# Nanobody variants against the E9imm peptide

The target is the E9imm peptide from Actinomycetes.

Target sequence: MGDIEMSRAEAVALVQRIMDADYDSEDEVDSWLDLLDRALVCPTGHVSGLIFWPPPDRELSADEVVAQALAYRSIAL

Starting nanobody (VHH), numbered sequentially along the chain: QLQLVESGGGLVQAGGSMRLSCAASRNIKGARWGWHRQAPGKQRELVAKIFARRIYYADSVKGRFTISRDNTKNTVYLQMNSLKVEDTAVYYCAAFVFSEGTYYWGQGTQVTVSS

Modelled complex:
């Protein structure tokens, strides 16, 4: 029954923790990426895809990753 | 400064196998590792990436190549099976270190697949 409720600010903070390597294990990172996909109503692997597939000339900030995930959700609904 | 050193390249017959290694000069955490390749006259292309337990392969190598990582050795590998002449290229290791915001590239290792 637990809800996957996550504010935009909380999502940005969690992405930032992933980017800062602020975790204890790769299992933890995988769980956080799954949580982000579910909380932002994205397909499995979508948030990690935004992190792993930067634009040709730059990397996305944590805020930009969340913004793009939210944009995907709007289009898909 | 992080140095990436590729090894394991060379000449191999079509249908054969080869394993590339890329060793980092220091411990790093929170990195997205990748293998890229550049054939003569072509643009460099992504072959495979790994971060945490997420892995991606280009369609041209899927099912034939395997990327893996050994964090205790700061090393990433590319196992290449069922090699084709079209796989002939210079293969580059890359790492993006998120905490530094910096891409690091190796100098490349030649892979030549003969028919």
């Amino acid at each position: 029954m637990g809800d996957i409720e996550m504010s935009r600010a909380e999502a940005v903070a969690l992405v930032q923790r992933i980017m800062d390597a602020d975790y204890d294990s790769e299992d933890e990172v995988d769980s956080w990426l799954d949580l982000l996909d579910r909380a932002l109503v994205c397909p499995t692997g979508h948030v990690s895809g935004l992190i792993f597939w930067p634009p040709p000339d730059r990397e996305l900030s944590a805020d930009e990753v969340v913004a793009q995930a939210l944009a995907y959700r709007s289009i898909a609904l | 400064q992080l140095q990436l050193v590729e090894s394991g390249g060379g000449l191999v017959q079509a249908g054969g196998s080869m394993r590339l290694s890329c060793a980092a000069s220091r411990n790093i955490k929170g990195a997205r590792w990748g293998w890229h390749r550049q054939a003569p006259g072509k643009q460099r292309e992504l072959v495979a990436k790994i971060f945490a337990r997420r892995i991606y392969y280009a369609d041209s190598v899927k099912g034939r190549f395997t990327i893996s990582r050994d964090n205790t050795k700061n090393t990433v590998y590319l196992q290449m099976n069922s090699l084709k002449v079209e796989d002939t290229a210079v293969y580059y290791c890359a790492a993006f270190v998120f905490s530094e915001g910096t891409y690091y590239w190796g100098q490349g290792t030649q892979v030549t697949v003969s028919s």

All structures and binding effects here are computed rather than measured.

## Round 1: G30I

With G30I, predicted binding goes down. G30, in the binder's CDR1, only grazes target A21 and Y23, and the isoleucine variant cannot be placed reliably on the target. The loop may need glycine's small size or backbone flexibility. The starting design remains the template, the best design so far.

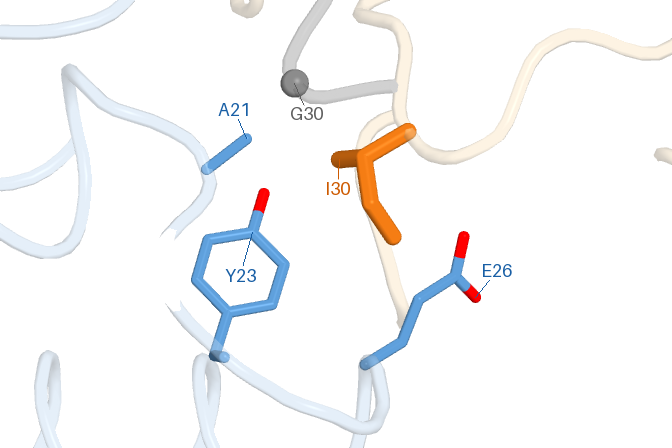
G30I near target A21, Y23 and E26, with the old side chain in gray, the new one in orange and target residues in blue. Throughout, dashed lines are the polar contacts of just the one model drawn; the description keeps to bonds found in a majority of the models.

## Round 2: R54L

R54L yields a binder predicted to grip the target more firmly than the template does. In CDR2, the arginine lies against target S48 and F52 and hydrogen-bonds to S48. Leucine loses that bond but still touches both residues, while the binder's neighboring R53 gains a salt bridge to target E26. Nonpolar contact appears sufficient here, and the benefit may be partly indirect. R54L enters the template.

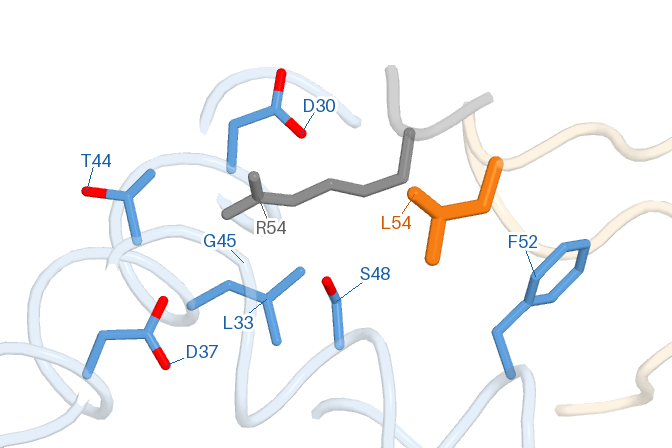
R54L among target residues including D30, L33, S48 and F52.

## Round 3: G30S

Where G30S is made, modelled affinity falls steeply. In this template the glycine brushes target M19, D20 and A21; with serine, no dependable binding arrangement emerges. Both a small polar side chain and a bulky nonpolar one do harm, suggesting that CDR1 needs either glycine's backbone freedom or the space it leaves. The template keeps G30.

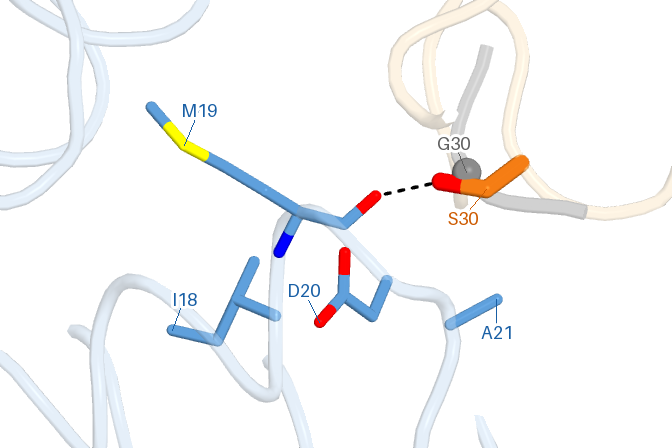
G30S beside target I18, M19, D20 and A21.

## Round 4: F51W+F96Y

With F51W+F96Y, predicted binding goes up sharply. The binder's F51, in CDR2, contacts target I18, I51 and F52. Tryptophan keeps these partners and also reaches target L33 and S48. In CDR3, Y96 rests against target E59 as the phenylalanine does.

Elsewhere, binder K29 now touches target Y23 and hydrogen-bonds to its backbone, and binder R53 meets target D30. Fuller coverage of a mostly hydrophobic patch by the larger ring is a plausible explanation, but the changes come together, so neither can take the credit alone. Both enter the template.

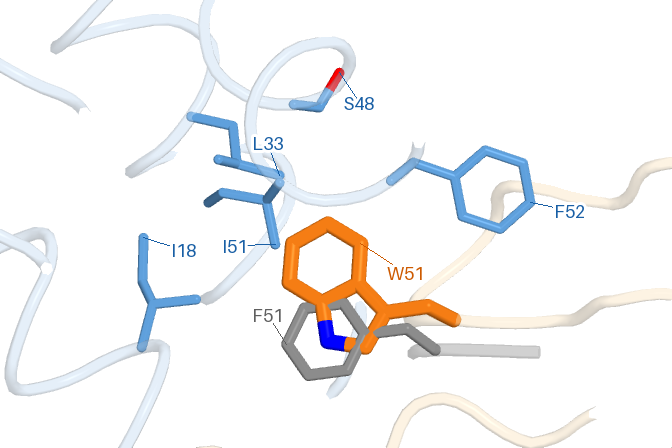
F51W with target I18, L33, S48, I51 and F52.

## Round 5: R32F

R32F yields a binder expected to hold the target far less firmly than the template does. R32, in CDR1, forms a salt bridge with target E59, hydrogen-bonds to the backbone of target I51 and lies along target F52 and P54. Phenylalanine's side chain has neither a charge nor a hydrogen-bond donor, which may be why the variant has no reliable placement. R32 stays.

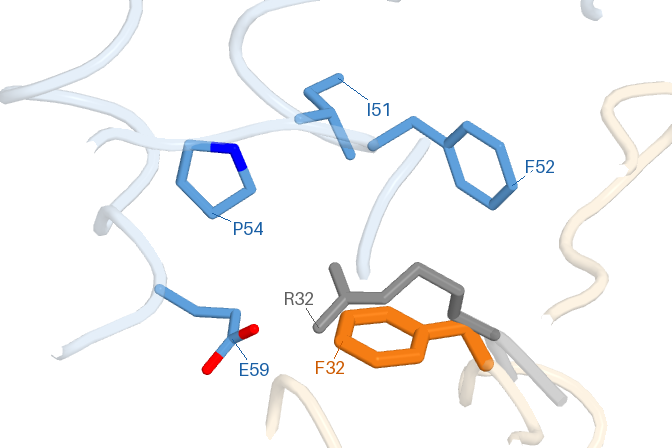
R32F with target I51, F52, P54 and E59.

## Round 6: W51V

Where W51V is made, computed affinity drops a long way. The binder's tryptophan spans target I18, L33, S48, I51 and F52, whereas the valine complex is too uncertain to assign contacts. A short, branched side chain probably cannot cover this patch, hydrophobic though it is. The template retains W51.

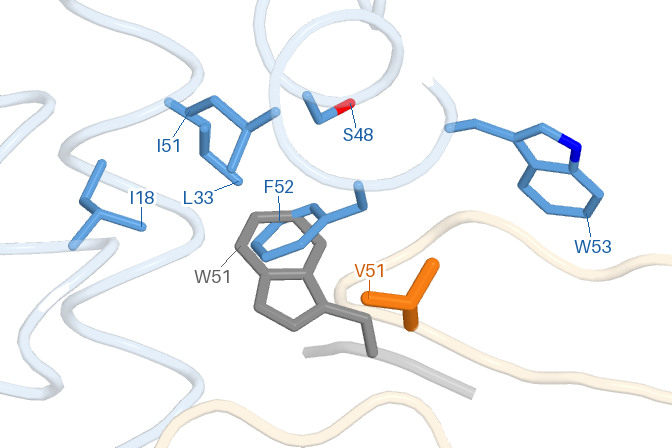
W51V facing target I18, L33, S48, I51, F52 and W53.

## Round 7: K49M+F98R

With K49M+F98R, predicted binding goes down sharply. K49, in CDR2, touches target F52 and W53 and hydrogen-bonds to the F52 backbone. F98, in CDR3, sits against target M19 and I51. The variant gives no trustworthy complex. Methionine removes a hydrogen-bond donor, and arginine brings charge to a nonpolar surface, so either change or both could be responsible. Neither is kept.

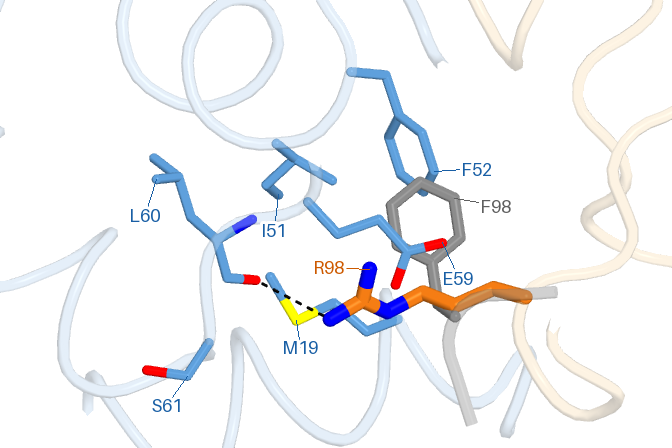
F98R near target residues including M19, I51, F52 and E59.

## Round 8: R32I

R32I yields a binder whose modelled grip is much weaker than the template's. Isoleucine still touches target F52, but arginine's salt bridge to target E59, hydrogen bond to the target I51 backbone and contact with target P54 all disappear. Hydrophobic contact alone seems a poor substitute at this CDR1 position, and the template is unchanged.

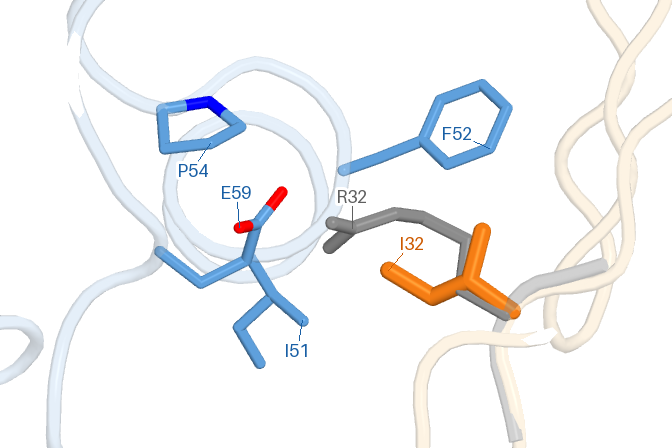
R32I beside target I51, F52, P54 and E59.

## Round 9: R32N+Y96H

Where R32N+Y96H is made, predicted affinity falls far below the template's. Binder N32 touches target F52 and hydrogen-bonds to its backbone, but lacks arginine's links to target I51, P54 and E59. Binder H96 keeps the contact with target E59 and adds a hydrogen bond, while Y103, also in CDR3, loses both its bond and its contact with that glutamate. The new bonds may not make up for the lost salt bridge, though the effects of the two changes cannot be separated. Both are dropped.

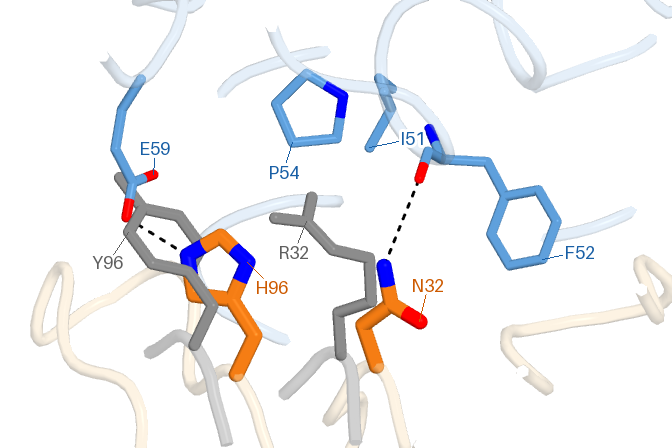
R32N+Y96H with target I51, F52, P54 and E59.

## Round 10: A52K

With A52K, computed binding goes down. A52, in CDR2, scarcely reaches target E26 and V29. Lysine forms a salt bridge with target E26, hydrogen-bonds to target Y23 and leans on target V29, and binder S99 gains contact with target D20. These contacts look favorable and do not explain the result. The template keeps alanine.

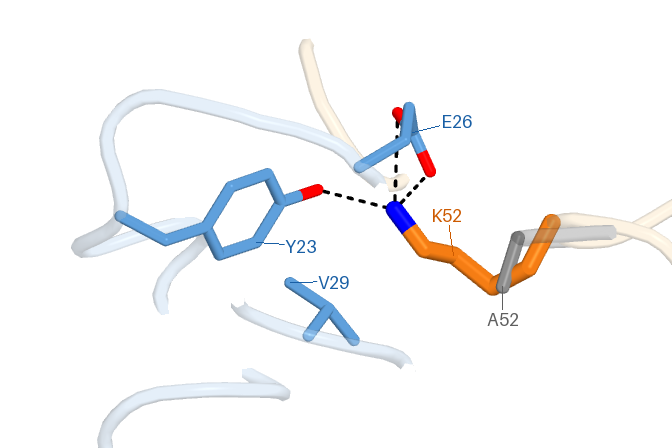
A52K near target Y23, E26 and V29.

## Round 11: W51M+Y96H

W51M+Y96H yields a binder predicted to grip far less firmly than the template. The changes replace the tryptophan covering the patch around target I18, L33 and F52, and the tyrosine next to target E59. The resulting complex is too uncertain to interpret. Losing the broad ring would fit the W51V result, but histidine may also contribute, and neither change is carried forward.

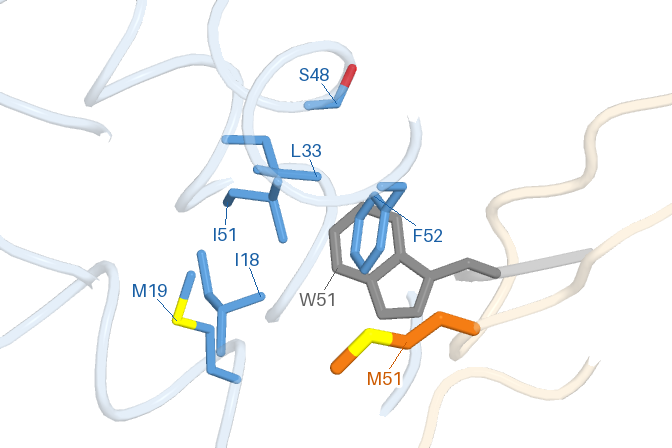
W51M with target I18, M19, L33, S48, I51 and F52.

## Round 12: R53N

Where R53N is made, modelled affinity climbs. R53, in CDR2, touches target E26 and D30 and forms salt bridges with target D27 and D30. Asparagine keeps those partners, with hydrogen bonds replacing the salt bridges, and the binder's framework N71 gains a hydrogen bond to target E26. A compact polar side chain may fit this acidic helix better than a long charged one. R53N joins the template.

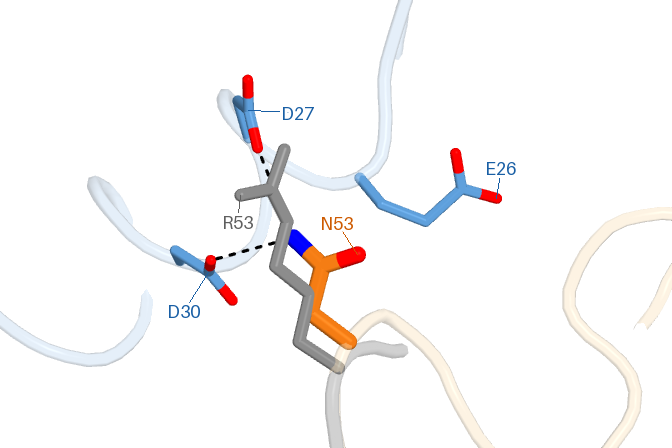
R53N beside target E26, D27 and D30.

## Round 13: F98V

With F98V, predicted binding goes down steeply. The CDR3 phenylalanine contacts target M19 and I51, while valine reaches only M19. Both side chains are nonpolar, so the loss probably reflects the ring's greater reach and surface. F98 stays in the template.

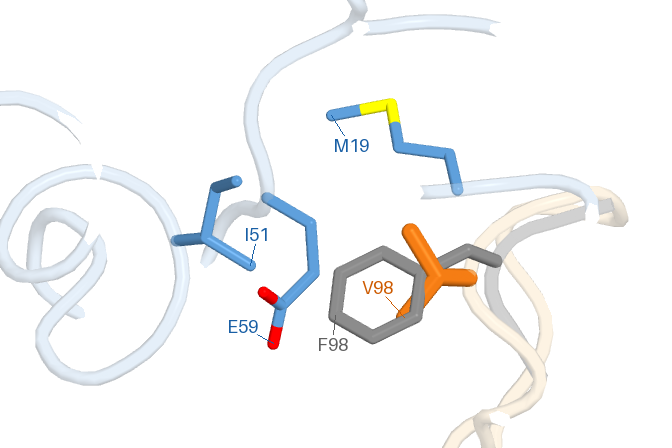
F98V with target M19, I51 and E59.

## Round 14: L54R

L54R yields a binder expected to grip about as firmly as the template. Leucine rests on target S48 and F52; the restored arginine touches F52, hydrogen-bonds to S48 and forms a salt bridge with target D30. Leucine's advantage in round 2 therefore seems to depend on context, perhaps on having arginine next door at binder position 53. The template keeps L54.

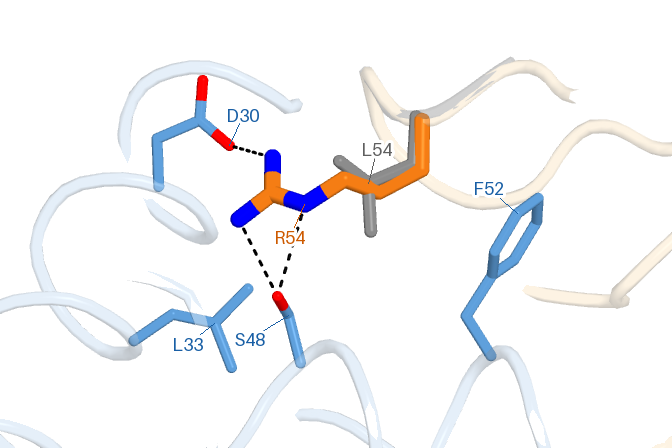
L54R near target D30, L33, S48 and F52.

## Round 15: R32Y

Where R32Y is made, computed affinity drops sharply. Tyrosine touches and hydrogen-bonds to target E59, but lacks arginine's salt bridge and its contacts with target I51, F52 and P54. The losses spread: binder K29 no longer lies against target Y23, and binder N53 and N71 lose their hydrogen bonds to target D27 and E26, respectively. A neutral bond to the glutamate apparently cannot replace what arginine provides, so R32 is retained.

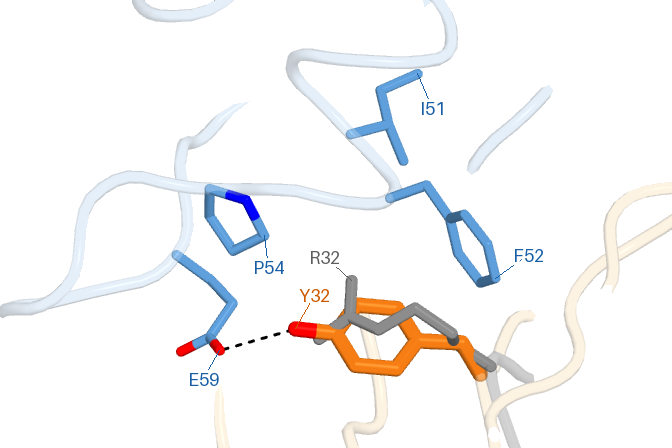
R32Y with target I51, F52, P54 and E59.

## Round 16: R32F

With R32F, now on the template containing N53, predicted binding again goes down sharply. As in round 5, no reliable complex emerges, plausibly because the ring cannot reproduce arginine's bonds to target E59 and the target I51 backbone. The template is unchanged.

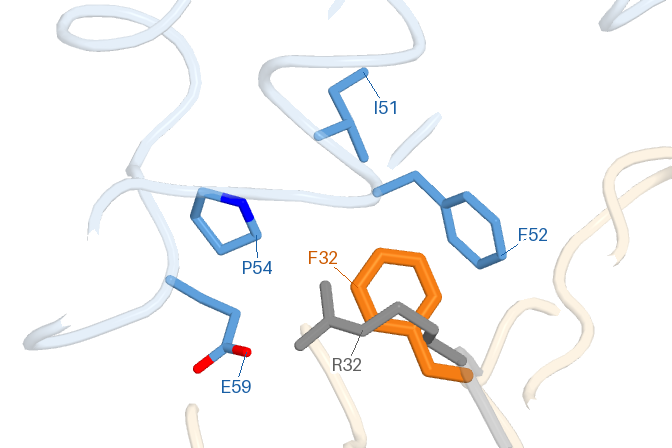
R32F beside target I51, F52, P54 and E59.

## Overall best: F51W+R53N+R54L+F96Y

The template from round 12 is the best of the series. It is predicted to bind far better than the starting nanobody, and its interface is modelled with confidence.

Final sequence: QLQLVESGGGLVQAGGSMRLSCAASRNIKGARWGWHRQAPGKQRELVAKIWANLIYYADSVKGRFTISRDNTKNTVYLQMNSLKVEDTAVYYCAAYVFSEGTYYWGQGTQVTVSS

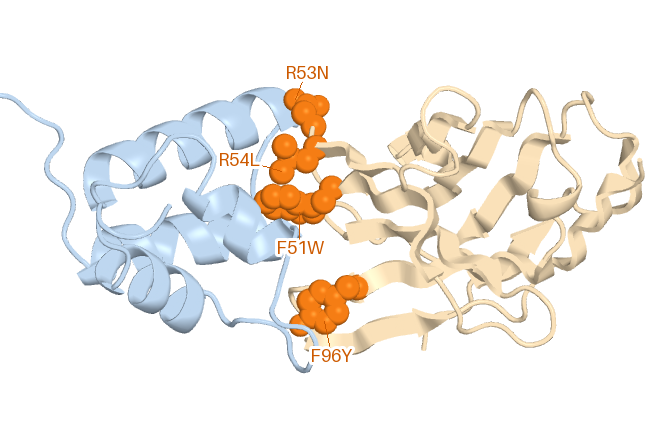
The whole final complex, with the target in pale blue, the binder in pale orange and the side chains that differ from the start as orange spheres.

## What this target wants from a binder

The predictions favor large aromatic side chains on the target's hydrophobic surface. Binder W51 covers target I18, L33, S48, I51 and F52, and binder F98 spans target M19 and I51. Beside them, arginine is strongly preferred at binder position 32, probably because it reaches both target E59 and the target I51 backbone. Binder Y96 and Y103 also meet that glutamate, although the benefit of Y96 is not separated from that of W51.

Along the target's acidic E26, D27 and D30, the predictions favor asparagine over arginine at binder position 53, with framework R69 and N71 also engaging target E26. With N53 and W51 in place, binder position 54 accepts leucine or arginine. Binder K49 and Y56 lie against target F52 and W53, and binder K29 against target A21 and Y23, though none of these is varied alone.

The changes to avoid are adding a side chain at binder G30, shrinking W51 or F98, replacing R32 with a neutral residue and putting lysine at A52. An extra salt bridge to this acidic target does not by itself mean better predicted binding.